Mutating a nanobody against a PhoP family transcriptional regulator

The starting design is a nanobody that sits against a bacterial PhoP family transcriptional regulator, using all three CDR loops and part of its framework. The structures are models, and the effects on binding are estimated from them without experimental testing. Numbering runs sequentially along each chain, not by an antibody scheme.

Target: MSLSPTEFTLLRYFVINAGTVLSKPKILDHVWRYDFGGDVNVVESYVSYLRRKIDTGEKRLLHTLRGVGYVLREPR

Starting nanobody: QVQLQESGGGLVQAGGSLRLSCAASGITSDIYIMAWYRQTPGKQRERIAIITSRGKISYVDSVKGRFTISRDDAKNTMYLQMNSLIPEDTAVYYCNLLDLERHQVDRFWGRGTQVTVSS

Co-folded model of the target and the binder:
């Protein structure tokens, strides 16, 4: 399965940091080194893209913690 | 090419233990997730545990405290120690690799090993 460069960088960051909650600003800084003044929802969009490509079924790995960020782990 | 081969399945009485192995060959990437899945007839495969290339481990609640995933890097082998087995653990157990290399994500499966837990 082919990922865009951005999707791949995002997934790699989650896998390296599995079990650690990553804030949206941390993800933005790591994956998007420059702020191009675009859509403020870019992190949310790319997490959605990853979920559709690699994280299907009822027991998902990528989890949203509202107001905090995202984490890769088994569901509780 | 990545190849995965499970072993260690069999018949065991409830309360017993088994240790599954997944021998891996052909892994060239430094970032991956290995996982154990299980499948009962008529249901979709269920992922129950993961271990990453960085050693991060996570379990679903139904096996937490009873199953232990581990990896021996020298042998390129992943293990699943299954303790306190119950009949509901009866399934075909599959080894899975999600491999990240050069903007590609590839998923590899083993053939599966049957675990049967009798009451």
């Amino acid at each position: 399965m082919s990922l865009s460069p951005t999707e791949f960088t995002l997934l790699r960051y989650f896998v390296i940091n599995a079990g650690t909650v990553l804030s949206k600003p941390k993800i933005l800084d790591h994956v998007w080194r420059y702020d191009f003044g675009g859509d403020v929802n870019v992190v949310e969009s790319y997490v959605s893209y990853l979920r559709r490509k690699i994280d299907t079924g009822e027991k998902r790995l990528l989890h949203t913690l509202r107001g905090v960020g995202y984490v890769l782990r088994e569901p509780r | 090419q990545v190849q995965l081969q499970e072993s260690g399945g069999g018949l065991v009485q409830a309360g017993g233990s088994l240790r599954l192995s997944c021998a891996a060959s052909g892994i060239t990437s430094d970032i991956y997730i290995m996982a154990w899945y299980r499948q009962t007839p008529g249901k979709q495969r269920e992922r129950i545990a993961i271990i990453t290339s960085r050693g991060k481990i996570s379990y679903v609640d139904s096996v937490k405290g009873r199953f232990t995933i581990s990896r021996d890097d020298a042998k390129n082998t992943m293990y699943l120690q299954m303790n306190s087995l119950i009949p509901e653990d009866t399934a075909v157990y599959y080894c899975n690799l999600l491999d990240l290399e050069r903007h590609q994500v590839d998923r590899f499966w083993g053939r599966g090993t049957q675990v049967t837990v009798s009451s």

The binder's I31, I33 and L100 cover a largely hydrophobic patch formed by the target's F8, L11, R12, V15, I16 and L72. CDR3 makes backbone hydrogen bonds to the target's N-terminus, while CDR2 and the framework meet target loops around A18, K59 and E74. Each design mutates the baseline, meaning the best design so far, and is compared with it.

S58K + L100I is a far poorer predicted binder. In the baseline, S58 hydrogen-bonds to the backbone of target E74, and L100 rests against target F8, L11 and R12. Lysine may be too long for the first site, or beta-branched isoleucine the wrong shape for the second. The model finds no reliable placement, so the cause stays open.

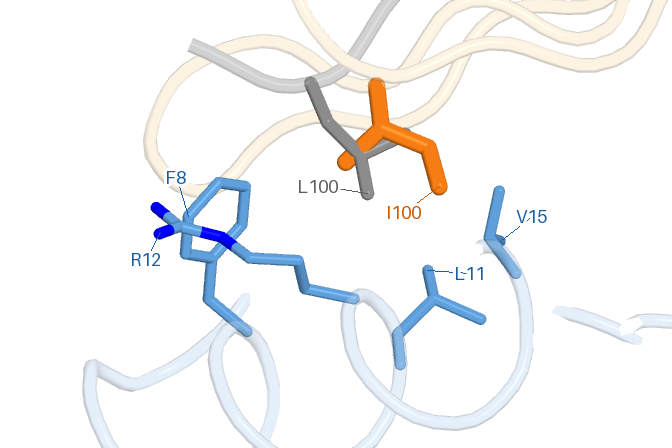
L100I near target F8, L11, R12 and V15, with the old side chain gray, the new one orange and target residues blue. In every panel, a dashed line is a polar contact in that particular model; only those that persist from model to model count as bonds in the text.

I33P + R54P is predicted to destabilize the complex severely. I33 normally contacts target V15 and L72, and R54 lies against target I16. The variant has no trustworthy binding mode, perhaps because proline shortens these side chains and constrains the backbone of both CDR1 and CDR2.

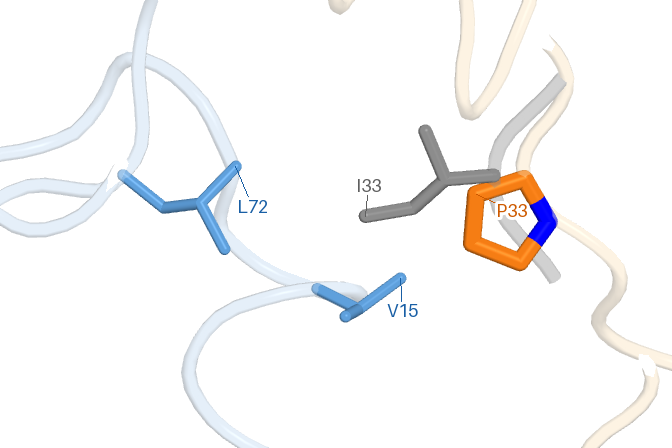
I33P, overlaid on the earlier design's pose, with target V15 and L72.

K56Y + I57T is computed to be favorable and becomes the baseline. Lysine 56 reaches only target A18, whereas tyrosine also covers G19 and R73, although binder S58 loses its packing with R73 and Q104 with target S2. Position 57 makes no lasting contact either way. The broad ring is a plausible source of the gain, but the mutations are not separated.

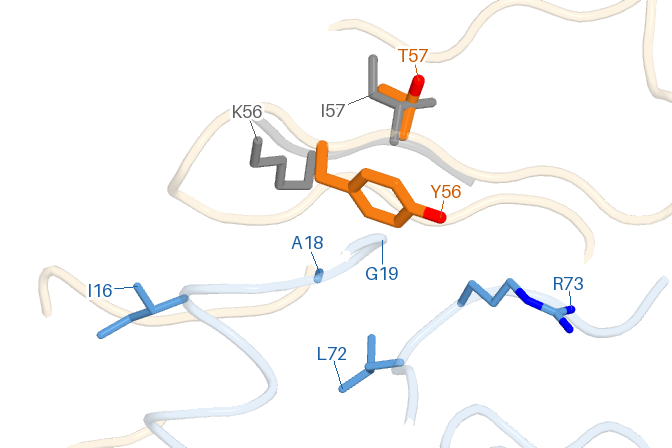
K56Y + I57T with target I16, A18, G19, L72 and R73.

With Y56R + S58N, the modelled interaction gets much weaker. The pair removes the ring from target A18, G19 and R73 and enlarges the serine bonded to target E74. Arginine could be repelled by R73, or asparagine could be crowded, but no dependable pose emerges to check either idea.

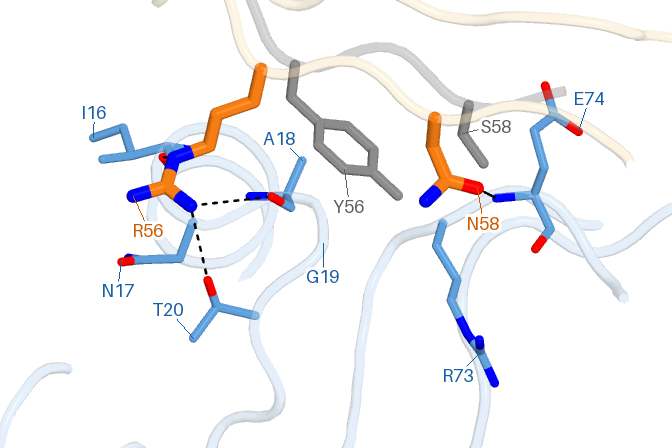
Y56R + S58N with nearby target residues, including A18, G19, R73 and E74.

Y59F + V105E is computed to be strongly unfavorable. Y59 only grazes target E74 and P75, but V105 packs against target L3 and shares a backbone hydrogen bond with M1. The variant cannot be placed with confidence. A carboxylate in valine's hydrophobic surroundings is the likelier problem, since burying a charge is costly.

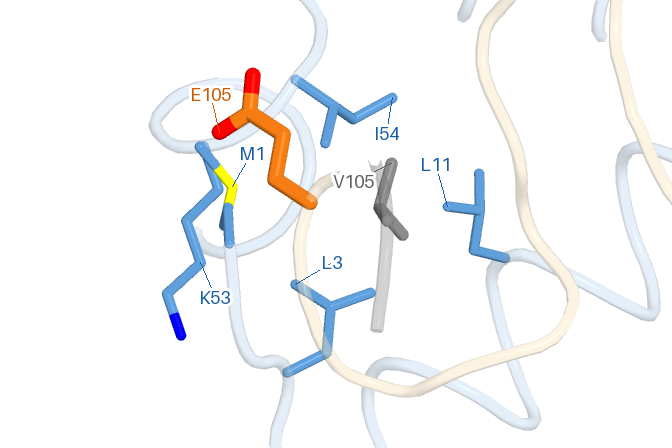
V105E, overlaid on the earlier design's pose, with target M1, L3, L11, K53 and I54.

R102N + D106N is predicted to stabilize the complex, and both mutations are carried forward. Position 102 just brushes target F8 before and after, while position 106 goes from a hydrogen bond with the backbone of target M1 to a glancing contact. Two CDR3 charges disappear, but the contacts do not explain the gain.

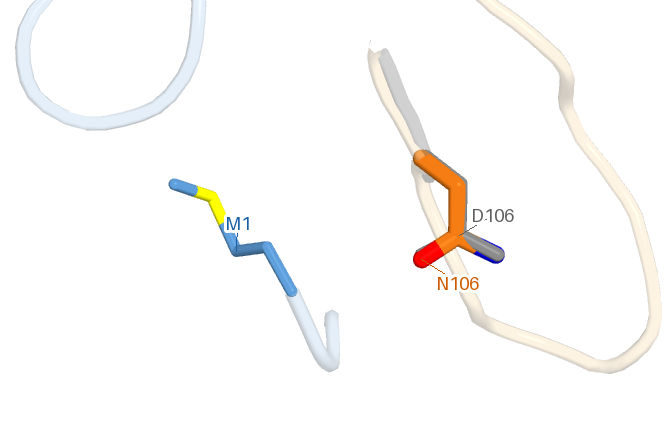
D106N beside target M1.

L100F is a poorer predicted binder. Phenylalanine keeps leucine's contacts with target F8 and L11 but trades R12 for V15. Both side chains are hydrophobic, so this single mutation suggests that shape matters here, with leucine fitting the helix surface better than a rigid ring.

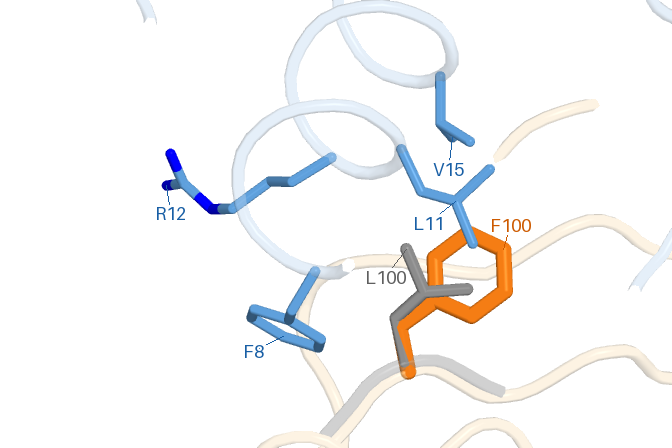
L100F among target F8, L11, R12 and V15.

D99L leaves predicted binding about the same and is not kept. Neither residue has a stable contact with the target. Elsewhere, binder V105 gains packing with target M1 and L11, and N106 bonds to the M1 backbone, while I31 loses target R12. These shifts bring no clear net benefit.

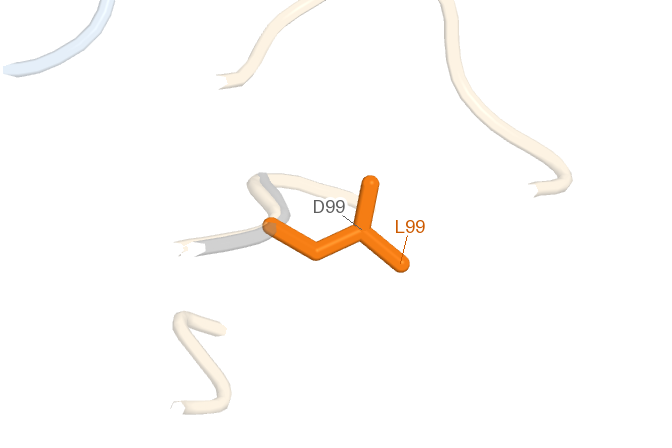
D99L, with no target residue close enough to be drawn.

Y56K + H103N is computed to be roughly neutral, so the baseline stays. Lysine gives up target G19 and R73, and asparagine loses target P5 while keeping F8 and the backbone hydrogen bond with L3. Binder T52 and S58 regain packing with target V15 and R73, respectively, and R107 loses its bond to target I54. Tyrosine is evidently dispensable in this combination, which tempers the case for it.

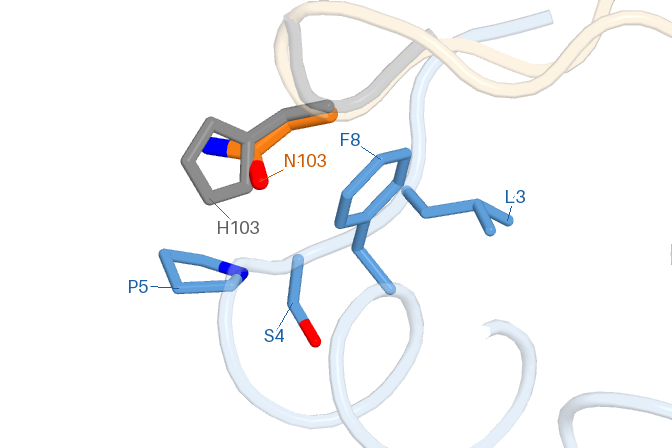
H103N with target L3, S4, P5 and F8.

R54T makes little difference to the modelled interaction and is set aside. Threonine lies against target I16 just as arginine does, suggesting that this contact needs neither a long side chain nor a positive charge.

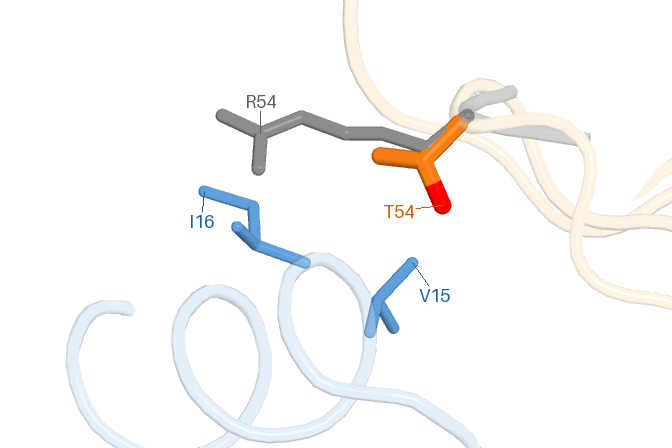
R54T next to target V15 and I16.

T52R + Y59H is a much poorer predicted binder. In this baseline, T52 only skims target V15 and A18, whereas arginine hydrogen-bonds to the backbone of V15 and I16. Position 59 stays marginal. Binder L100 picks up target V15, but R54 loses target I16 and R107 loses its bond to target I54. Making room for arginine may cost more than its new bonds return.

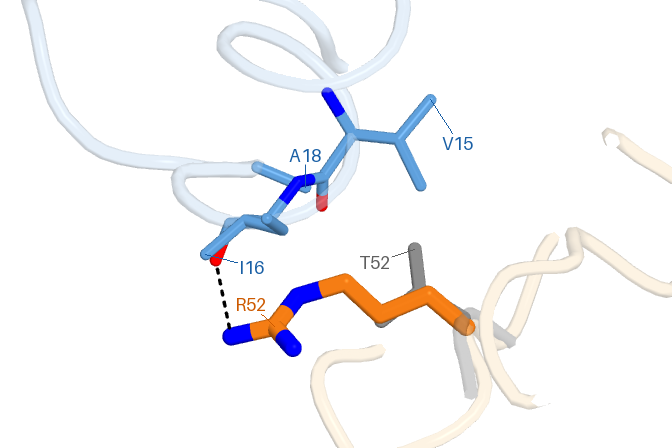
T52R with target V15, I16 and A18.

With L98M, the modelled interaction gets stronger, giving a new baseline. Neither leucine nor methionine holds a steady contact with the target, so direct contacts do not account for this. The more flexible methionine might help the base of CDR3 settle.

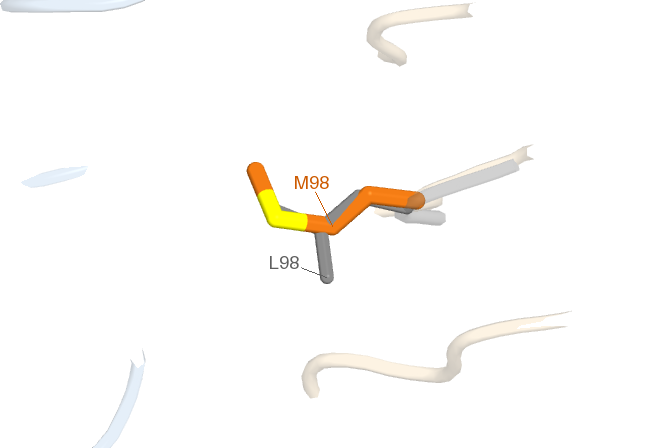
L98M, with no target residue near enough to show.

I33M + T52I is predicted to destabilize the complex considerably. Methionine leaves target V15 and L72 for L61, isoleucine at 52 presses against target V15 and A18, and binder Y56 loses target R73. Either mutation could be responsible, though both larger residues tried at 52 accompany large losses, hinting at limited room.

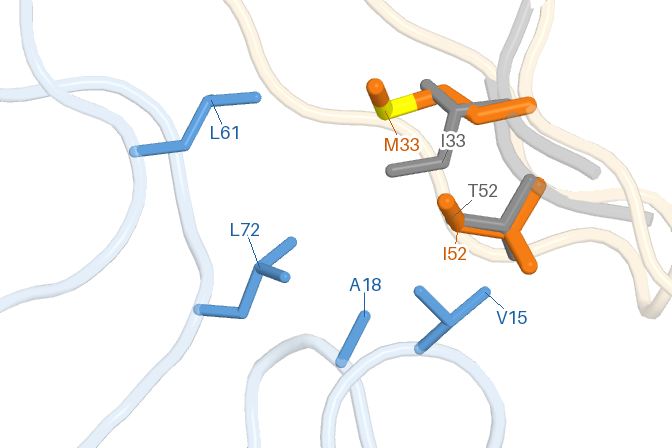
I33M + T52I with target V15, A18, L61 and L72.

For R107Y, predicted binding is essentially unchanged, and the baseline stands. Arginine's hydrogen bond to the backbone of target I54 gives way to a slight touch, while binder M98 gains packing with target L11. The bond may be worth little, or the new packing may offset it.

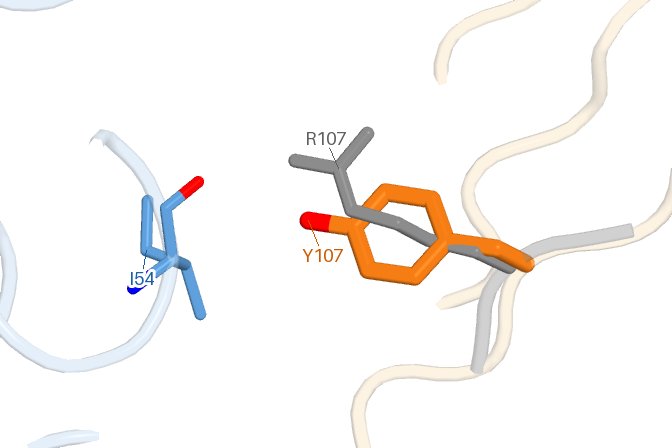
R107Y beside target I54.

E101P + Q104E is computed to be unfavorable. Position 101 loses a faint contact with target F8, and position 104 remains at the fringe of target M1, S2 and F8. Such small changes explain little, although proline or the relocated charge could disturb the CDR3 conformation.

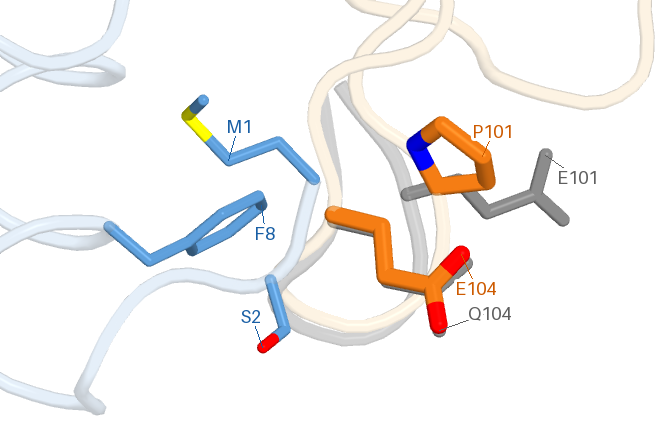
E101P + Q104E with target M1, S2 and F8.

Y32F + Y59F has no appreciable effect on the modelled interaction and is not adopted. Position 32 still grazes target V15, and 59 grazes target E74 and P75, so neither hydroxyl seems important. This also points to V105E as the main liability in Y59F + V105E.

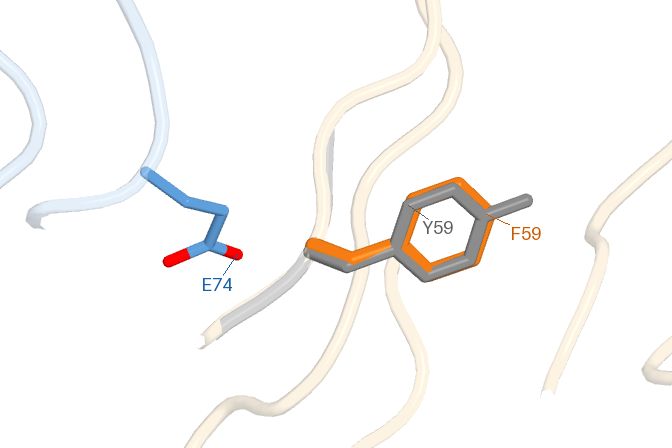
Y59F beside target E74.

The best design overall carries K56Y + I57T + L98M + R102N + D106N. It is a far better predicted binder than the start, with a confidently modelled interface.

Final nanobody: QVQLQESGGGLVQAGGSLRLSCAASGITSDIYIMAWYRQTPGKQRERIAIITSRGYTSYVDSVKGRFTISRDDAKNTMYLQMNSLIPEDTAVYYCNLMDLENHQVNRFWGRGTQVTVSS

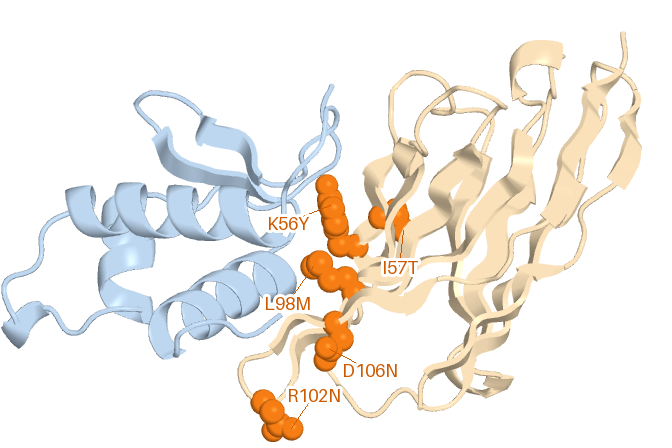
The final complex, with the target pale blue, the binder pale orange and side chains that differ from the start as orange spheres.

The predictions favor aliphatic side chains on the target's hydrophobic surface: I31 and I33 around target V15, L100 against target F8, L11 and R12, and V105 against target L3 and I54. Binder positions 103 and 105 also anchor the target's N-terminus through their backbones. On the other side, a small S58 bonds to target E74 and Y56 covers target A18, G19 and R73. Binder E46 and R47 form salt bridges with target K59 and E74, respectively, supported by packing from I50, V60 and D61, though these five positions and I31 are never mutated.

The models also favor methionine at 98 and the asparagine pair at 102 and 106, for unclear reasons, and they tolerate the individual substitutions at 54, 99 and 107. They argue against phenylalanine at 100. Less certainly, because the evidence comes from paired mutations, they suggest avoiding a negative charge at 105, larger residues at 52 or 58, replacement of I33, and prolines in the binding loops.